Scientist: The target is a leucine-rich repeat domain-containing protein from Eubacterium, possibly just one domain of it: VTIPEGITRIRFEAFKNCESLSTVNFNAVNCEGTVSPVFAGCKNLKTINIGSKVTLIGSYMFANVPAENIVLPTSVKEIDNDAFANS

The starting design is a 94-residue minibinder: LGFILNRDISEEKLKEVYKEFEKDKDLAKEFFRYLKENRDRFLKMIKTLSKEELEKIQHFLGQVIDIIEDDIEDKDLLNSAKENARAAQRLINQ

Co-folded model of the target and the binder:
């Protein structure tokens, strides 16, 4: 799935338990953090590609994901609390 | 509004209250004002809950935040509501 550059908010449970989801292209420049892991239950999410214009990794955005070796582009200026909790 | 701090948090009660908040978003906002004014009591109460109870509370808070987020003008209140839900989530993650 691709999260477009203009997205500023992800709705509650929008990606909860998406077991078929293996790759996220996270391009959202300034997307707000959440109150719980955005990709909760996405047990096959092995690949997260963070776009080169992303400035913010919001709270819980990549919490509890099985993906390894997530590369942060130099554009990232802020990583909020718990953005990568249990990952 | 005192149901949550008095641990009246059964699944049946939370579903009933959620339906009331769907009908009356101002009531949902007043609920979060109550939690903001009583944050220390709320934080103490959730530390006494089982993991199952914490998950129910966190889910409930997330649902209520979702229905008011687009209509709320008081950003401090919205941030307070989110921080209370995050406090519950941090306990779940322990």
């Amino acid at each position: 799935v691709t999260i477009p550059e203009g997205i500023t908010r992800i709705r509650f449970e929008a990606f909860k338990n998406c077991e078929s989801l293996s790759t996220v292209n996270f391009n959202a420049v300034n997307c707000e953090g959440t109150v719980s892991p955005v990709f909760a239950g996405c047990k096959n999410l092995k690949t997260i590609n963070i776009g080169s214009k992303v400035t913010l990794i919001g709270s819980y955005m990549f919490a509890n994901v099985p993906a390894e070796n997530i590369v942060l582009p130099t554009s990232v200026k802020e990583i909020d609390n718990d953005a990568f909790a249990n990952s | 509004l005192g149901f949550i701090l008095n641990r009246d948090i059964s699944e049946e009660k939370l579903k009933e209250v959620y339906k009331e908040f769907e009908k009356d978003k101002d009531l949902a906002k007043e609920f979060f004002r109550y939690l903001k004014e009583n944050r220390d009591r709320f934080l103490k109460m959730i530390k006494t809950l089982s993991k199952e109870e914490l998950e129910k509370i966190q889910h409930f808070l997330g649902q209520v935040i979702d229905i008011i987020e687009d209509d709320i003008e008081d950003k401090d209140l919205l941030n307070s509501a989110k921080e209370n839900a995050r406090a519950a989530q941090r306990l779940i993650n322990q």

How does it sit?

Colleague: It has no reliable placement on the target, so no contacts can be assigned. All structures and binding outcomes here are computed, not measured.

Scientist: The first trial is K82Y+R90W, in the binder's helix 5. How does it alter predicted recognition?

Colleague: Recognition worsens, and the binder remains unplaced.

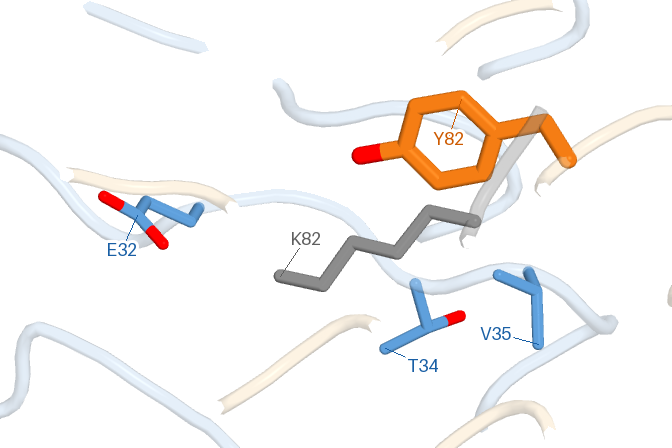
K82Y near target Glu32, Thr34 and Val35, with the old side chain gray, the new one orange and target residues blue. Dashes in these pictures mark polar contacts in a single prediction; the discussion ignores those that don't recur across predictions.

Scientist: Does Q89N+R90E, in the same helix, lose or gain predicted affinity against the baseline?

Colleague: It loses affinity, with no trustworthy pose to explain why.

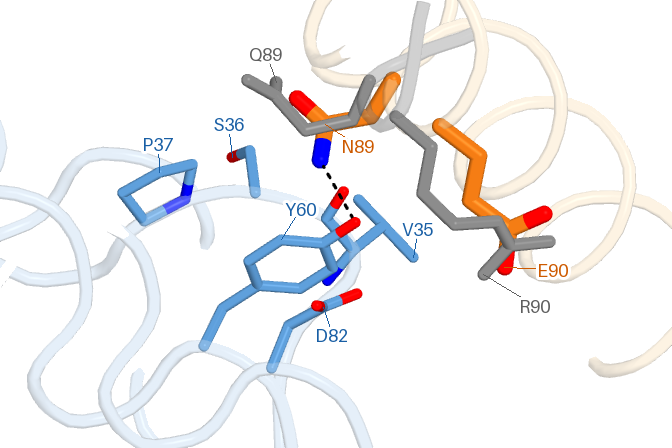
Q89N+R90E near target Val35, Ser36, Pro37, Tyr60 and Asp82.

Scientist: What's the modelled binding outcome of Q89V?

Colleague: A reduction. The small, branched valine leaves the placement unresolved.

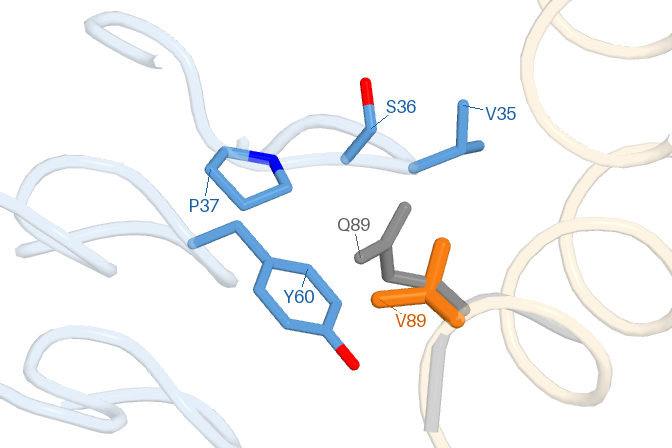
Q89V near target Val35, Ser36, Pro37 and Tyr60.

Scientist: E69M removes a negative charge from helix 4. Is predicted binding stronger or weaker?

Colleague: Weaker, again without a dependable pose.

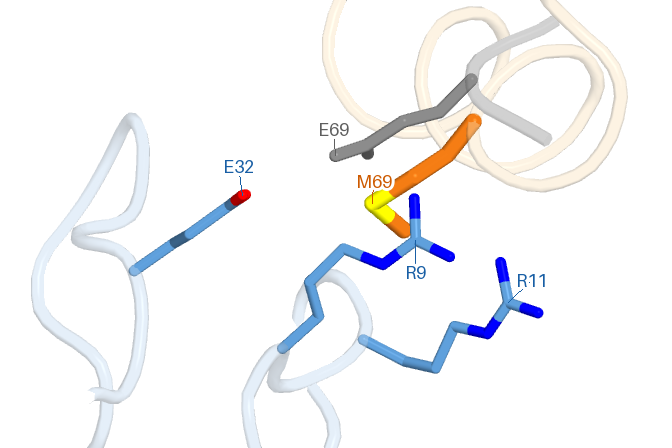
E69M near target Arg9, Arg11 and Glu32.

Scientist: If we make K82I, replacing a charge with a hydrophobic group, do we lose predicted affinity?

Colleague: Yes, it falls, and the docking stays uncertain.

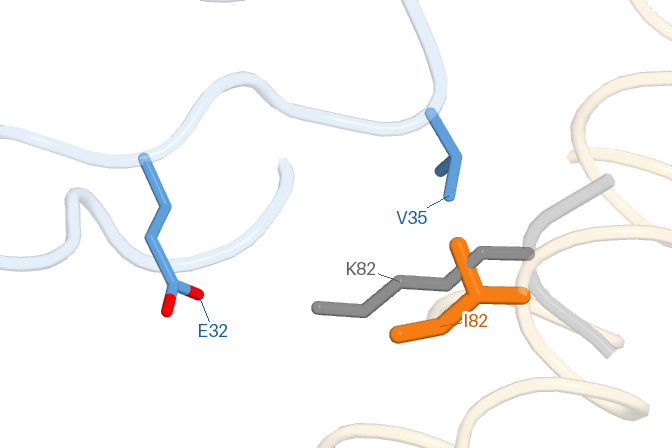
K82I near target Glu32 and Val35.

Scientist: How does R90Q, which is polar but neutral, alter modelled recognition?

Colleague: Recognition worsens. No clear interface emerges.

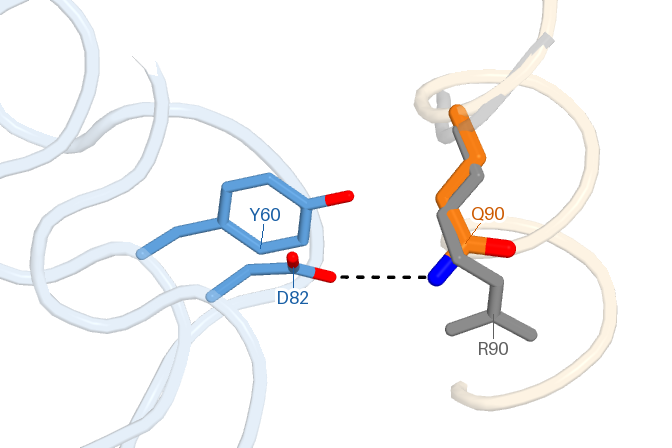
R90Q near target Tyr60 and Asp82.

Scientist: G62K adds a long, positive side chain to helix 4. Is affinity expected to rise or fall?

Colleague: To fall, though there are no reliable contacts to suggest a cause.

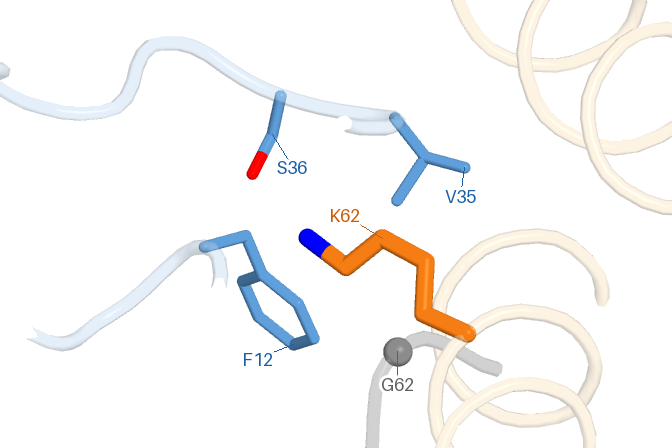
G62K near target Phe12, Val35 and Ser36.

Scientist: What's the predicted outcome of H59F+K82F, putting phenylalanine on helices 4 and 5?

Colleague: Reduced binding, still without a settled position. The starting design remains the baseline.

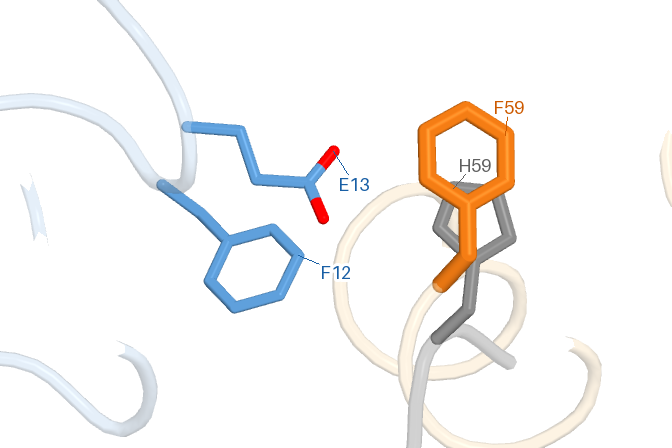
H59F near target Phe12 and Glu13.

Scientist: Q58H+Q89Y replaces glutamines with rings on those same helices. Stronger or weaker in the prediction?

Colleague: Far stronger, and this becomes the baseline. The binder now docks convincingly on the target's loops. His58 rests against the target's Phe12 and Val35 and hydrogen-bonds to the Val35 backbone, while Tyr89 lies against the target's Ser36, Pro37 and Tyr60. The rings probably anchor both helices by covering exposed, largely nonpolar surface, though neither change can be credited alone.

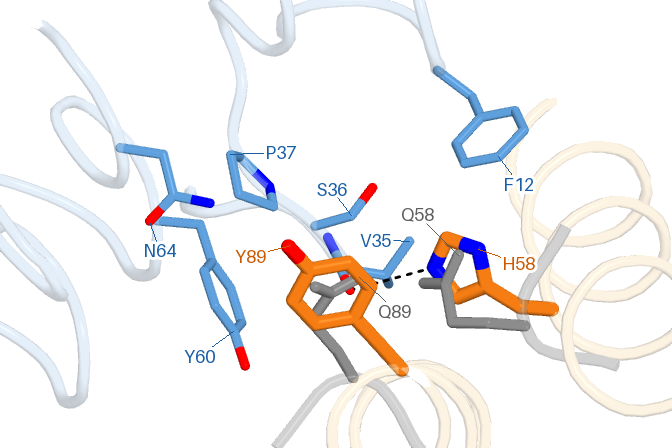
Q58H+Q89Y near target Phe12, Val35, Ser36, Pro37, Tyr60 and Asn64.

Scientist: H58S+R86Y replaces that histidine and the binder's Arg86, which hydrogen-bonds to the target's Thr34 backbone and touches Val35 and Tyr60. Do we lose predicted affinity?

Colleague: Yes, a great deal, and the pose becomes unreliable. Serine may be too short to stand in for histidine, and tyrosine may fail to reproduce arginine's backbone bond. Either could be responsible.

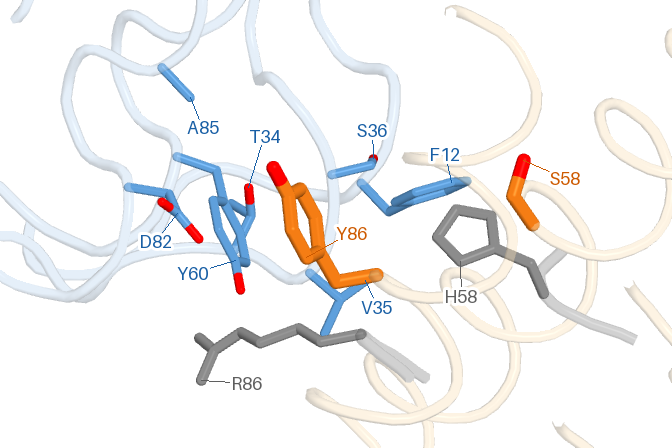
H58S+R86Y near target Phe12, Thr34, Val35, Ser36 and Tyr60.

Scientist: The binder's Asp40, in helix 3, has no steady target contact. How does D40E alter predicted recognition?

Colleague: Recognition is essentially unchanged, and the baseline stays. Glu40 makes no steady contact either. Elsewhere, the binder's Glu69 loses its salt bridge to the target's Arg9, hinting that this bridge matters little.

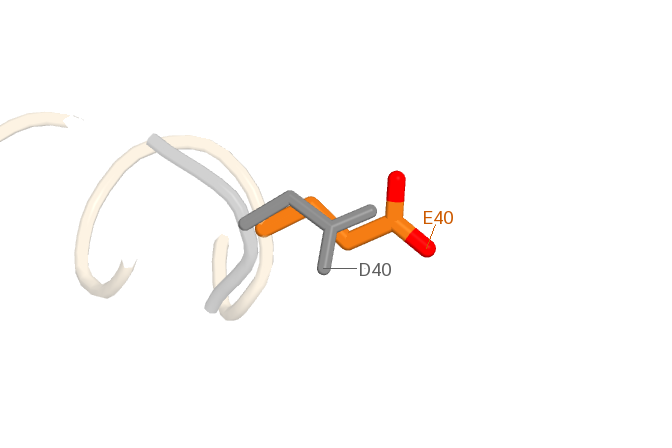
D40E, with no target residue close enough to draw.

Scientist: In the baseline, Glu69 leans on Arg9 as well as forming that bridge. Does E69M lose or gain predicted affinity here?

Colleague: It gains affinity and is carried forward. Met69 lies along the target's Arg9 and Arg11, and its backbone hydrogen-bonds to Arg9. Methionine plausibly suits the hydrocarbon stems of those arginines. The same change hurt the starting design, so its benefit seems to depend on an already docked binder.

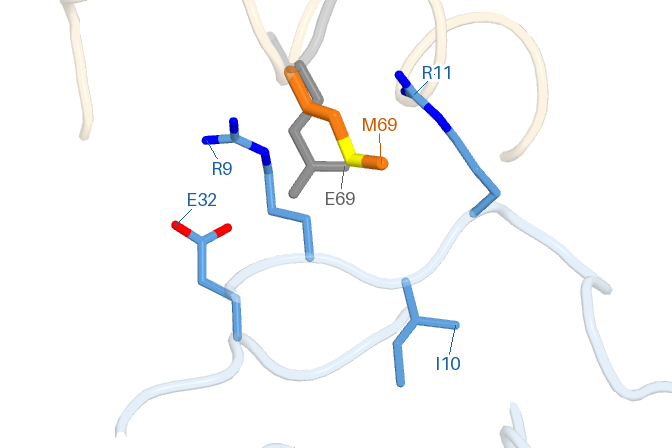
E69M near target Arg9, Ile10, Arg11 and Glu32.

Scientist: H58Y+I65V changes the histidine at the target's Phe12 and Val35, and an isoleucine that only grazes Val35. What's the modelled binding outcome?

Colleague: A reduction. Tyr58 keeps Phe12, but touches and hydrogen-bonds to the target's Ser36 instead of Val35. Val65 has no steady contact. Losing hold of Val35 is a plausible cause, though the blame can't be divided.

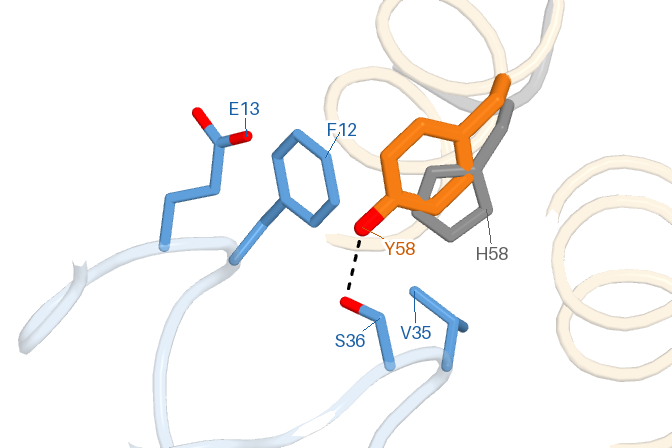
H58Y near target Phe12, Glu13, Val35 and Ser36.

Scientist: The binder's Lys82 forms a salt bridge with the target's Glu32, hydrogen-bonds to the Gly33 backbone and touches Val35. Tyr89 covers Ser36, Pro37 and Tyr60. Is predicted binding stronger or weaker with K82E+Y89L?

Colleague: Far weaker, with no dependable placement left. Glu82 would probably repel the target's Glu32, and leucine lacks tyrosine's broad, flat face. Either or both could matter.

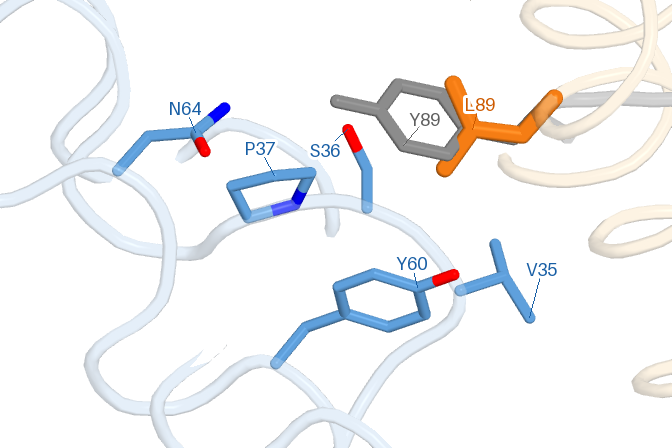
Y89L near target Val35, Ser36, Pro37, Tyr60 and Asn64.

Scientist: The binder's Asn6, in helix 1, has no lasting contact with the target. If we make N6F, do we lose predicted affinity?

Colleague: No, we gain it, and N6F joins the baseline. Phe6 has no lasting target contact either, so the contacts don't explain the gain. An effect on the binder's own fold is only a guess.

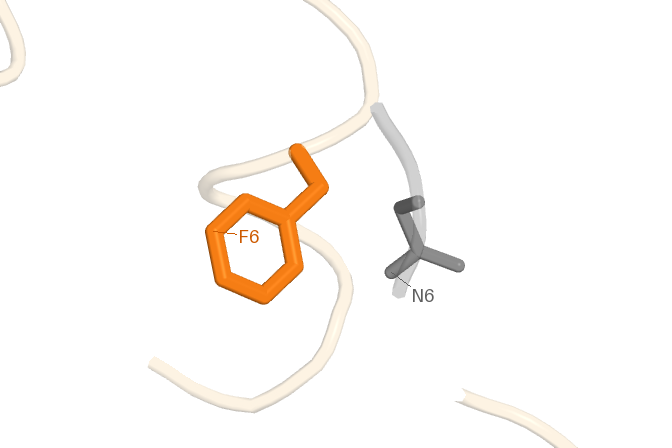
N6F, with the old binder laid onto the new pose and no target residue close enough to draw.

Scientist: The binder's Ala85, in helix 5, sits against the target's Val35. How does A85I alter modelled recognition?

Colleague: Recognition worsens, so alanine stays. Ile85 still touches Val35, but the binder's His58 no longer rests against it. The larger side chain probably crowds a closely fitted spot.

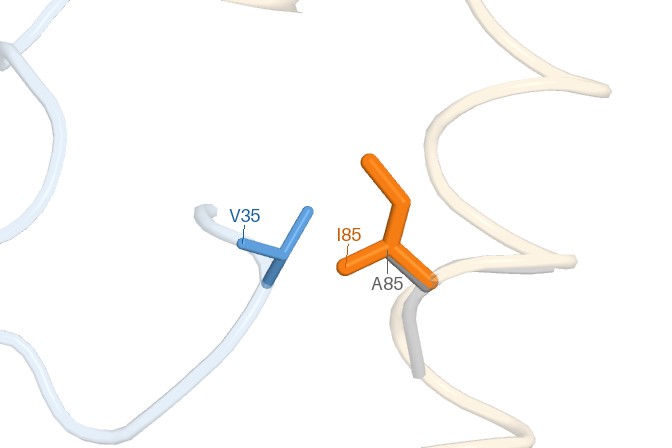
A85I near target Val35.

Scientist: The binder's His59 touches the target's Phe12 and hydrogen-bonds to Glu13, while Met69 now touches just Arg9. Does H59Y+M69Y lose or gain predicted affinity?

Colleague: Neither, so the baseline holds. Tyr59 touches Phe12 and Glu13 without the hydrogen bond. Tyr69 meets the target's Arg9 and Glu32, hydrogen-bonding to the latter, and the binder's Asp66 gains a salt bridge to Arg9. The gains and losses may cancel.

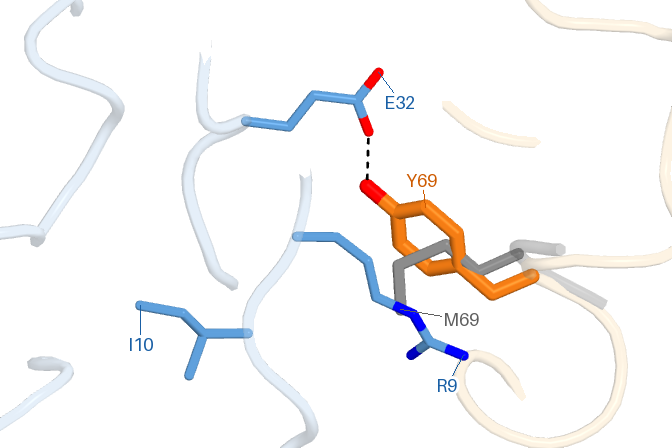
M69Y near target Arg9, Ile10 and Glu32.

Scientist: Which design is best overall?

Colleague: The one carrying N6F+Q58H+E69M+Q89Y: LGFILFRDISEEKLKEVYKEFEKDKDLAKEFFRYLKENRDRFLKMIKTLSKEELEKIHHFLGQVIDIIMDDIEDKDLLNSAKENARAAYRLINQ

It is predicted to bind far better than the start, with a confidently modelled interface.

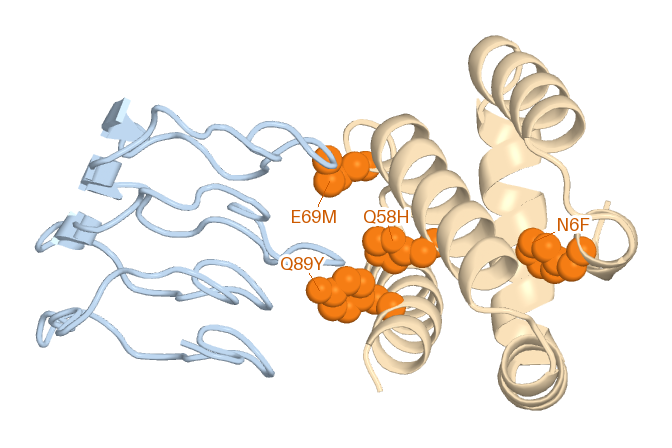
The final complex, with the target pale blue, the binder pale orange and side chains that differ from the start as orange spheres.

Scientist: What does this target want from a binder?

Colleague: The predictions favor helices 4 and 5 lying across its loops, around its Phe12 and Val35. The largest gain comes from pairing a histidine at binder position 58, which meets both residues and bonds to the Val35 backbone, with a tyrosine at 89 over the target's Ser36, Pro37 and Tyr60. Position 85 is best left small.

Polar partners surround these. The binder's Lys82 pairs with the target's Glu32, Arg86 bonds to the Thr34 backbone, and His59 to Glu13. The binder's Gln63 and Asp66 also meet Phe12, and Asp70 pairs with the target's Arg9 and Arg11, though these three positions are never varied. Once the binder is docked, methionine is favored over glutamate at 69, and phenylalanine at 6 helps for reasons unknown.

The predictions argue against extra bulk at 85 and against replacing His58, Lys82, Arg86 or Tyr89, with the caveat that, in the docked binder, those four are only replaced as part of paired changes.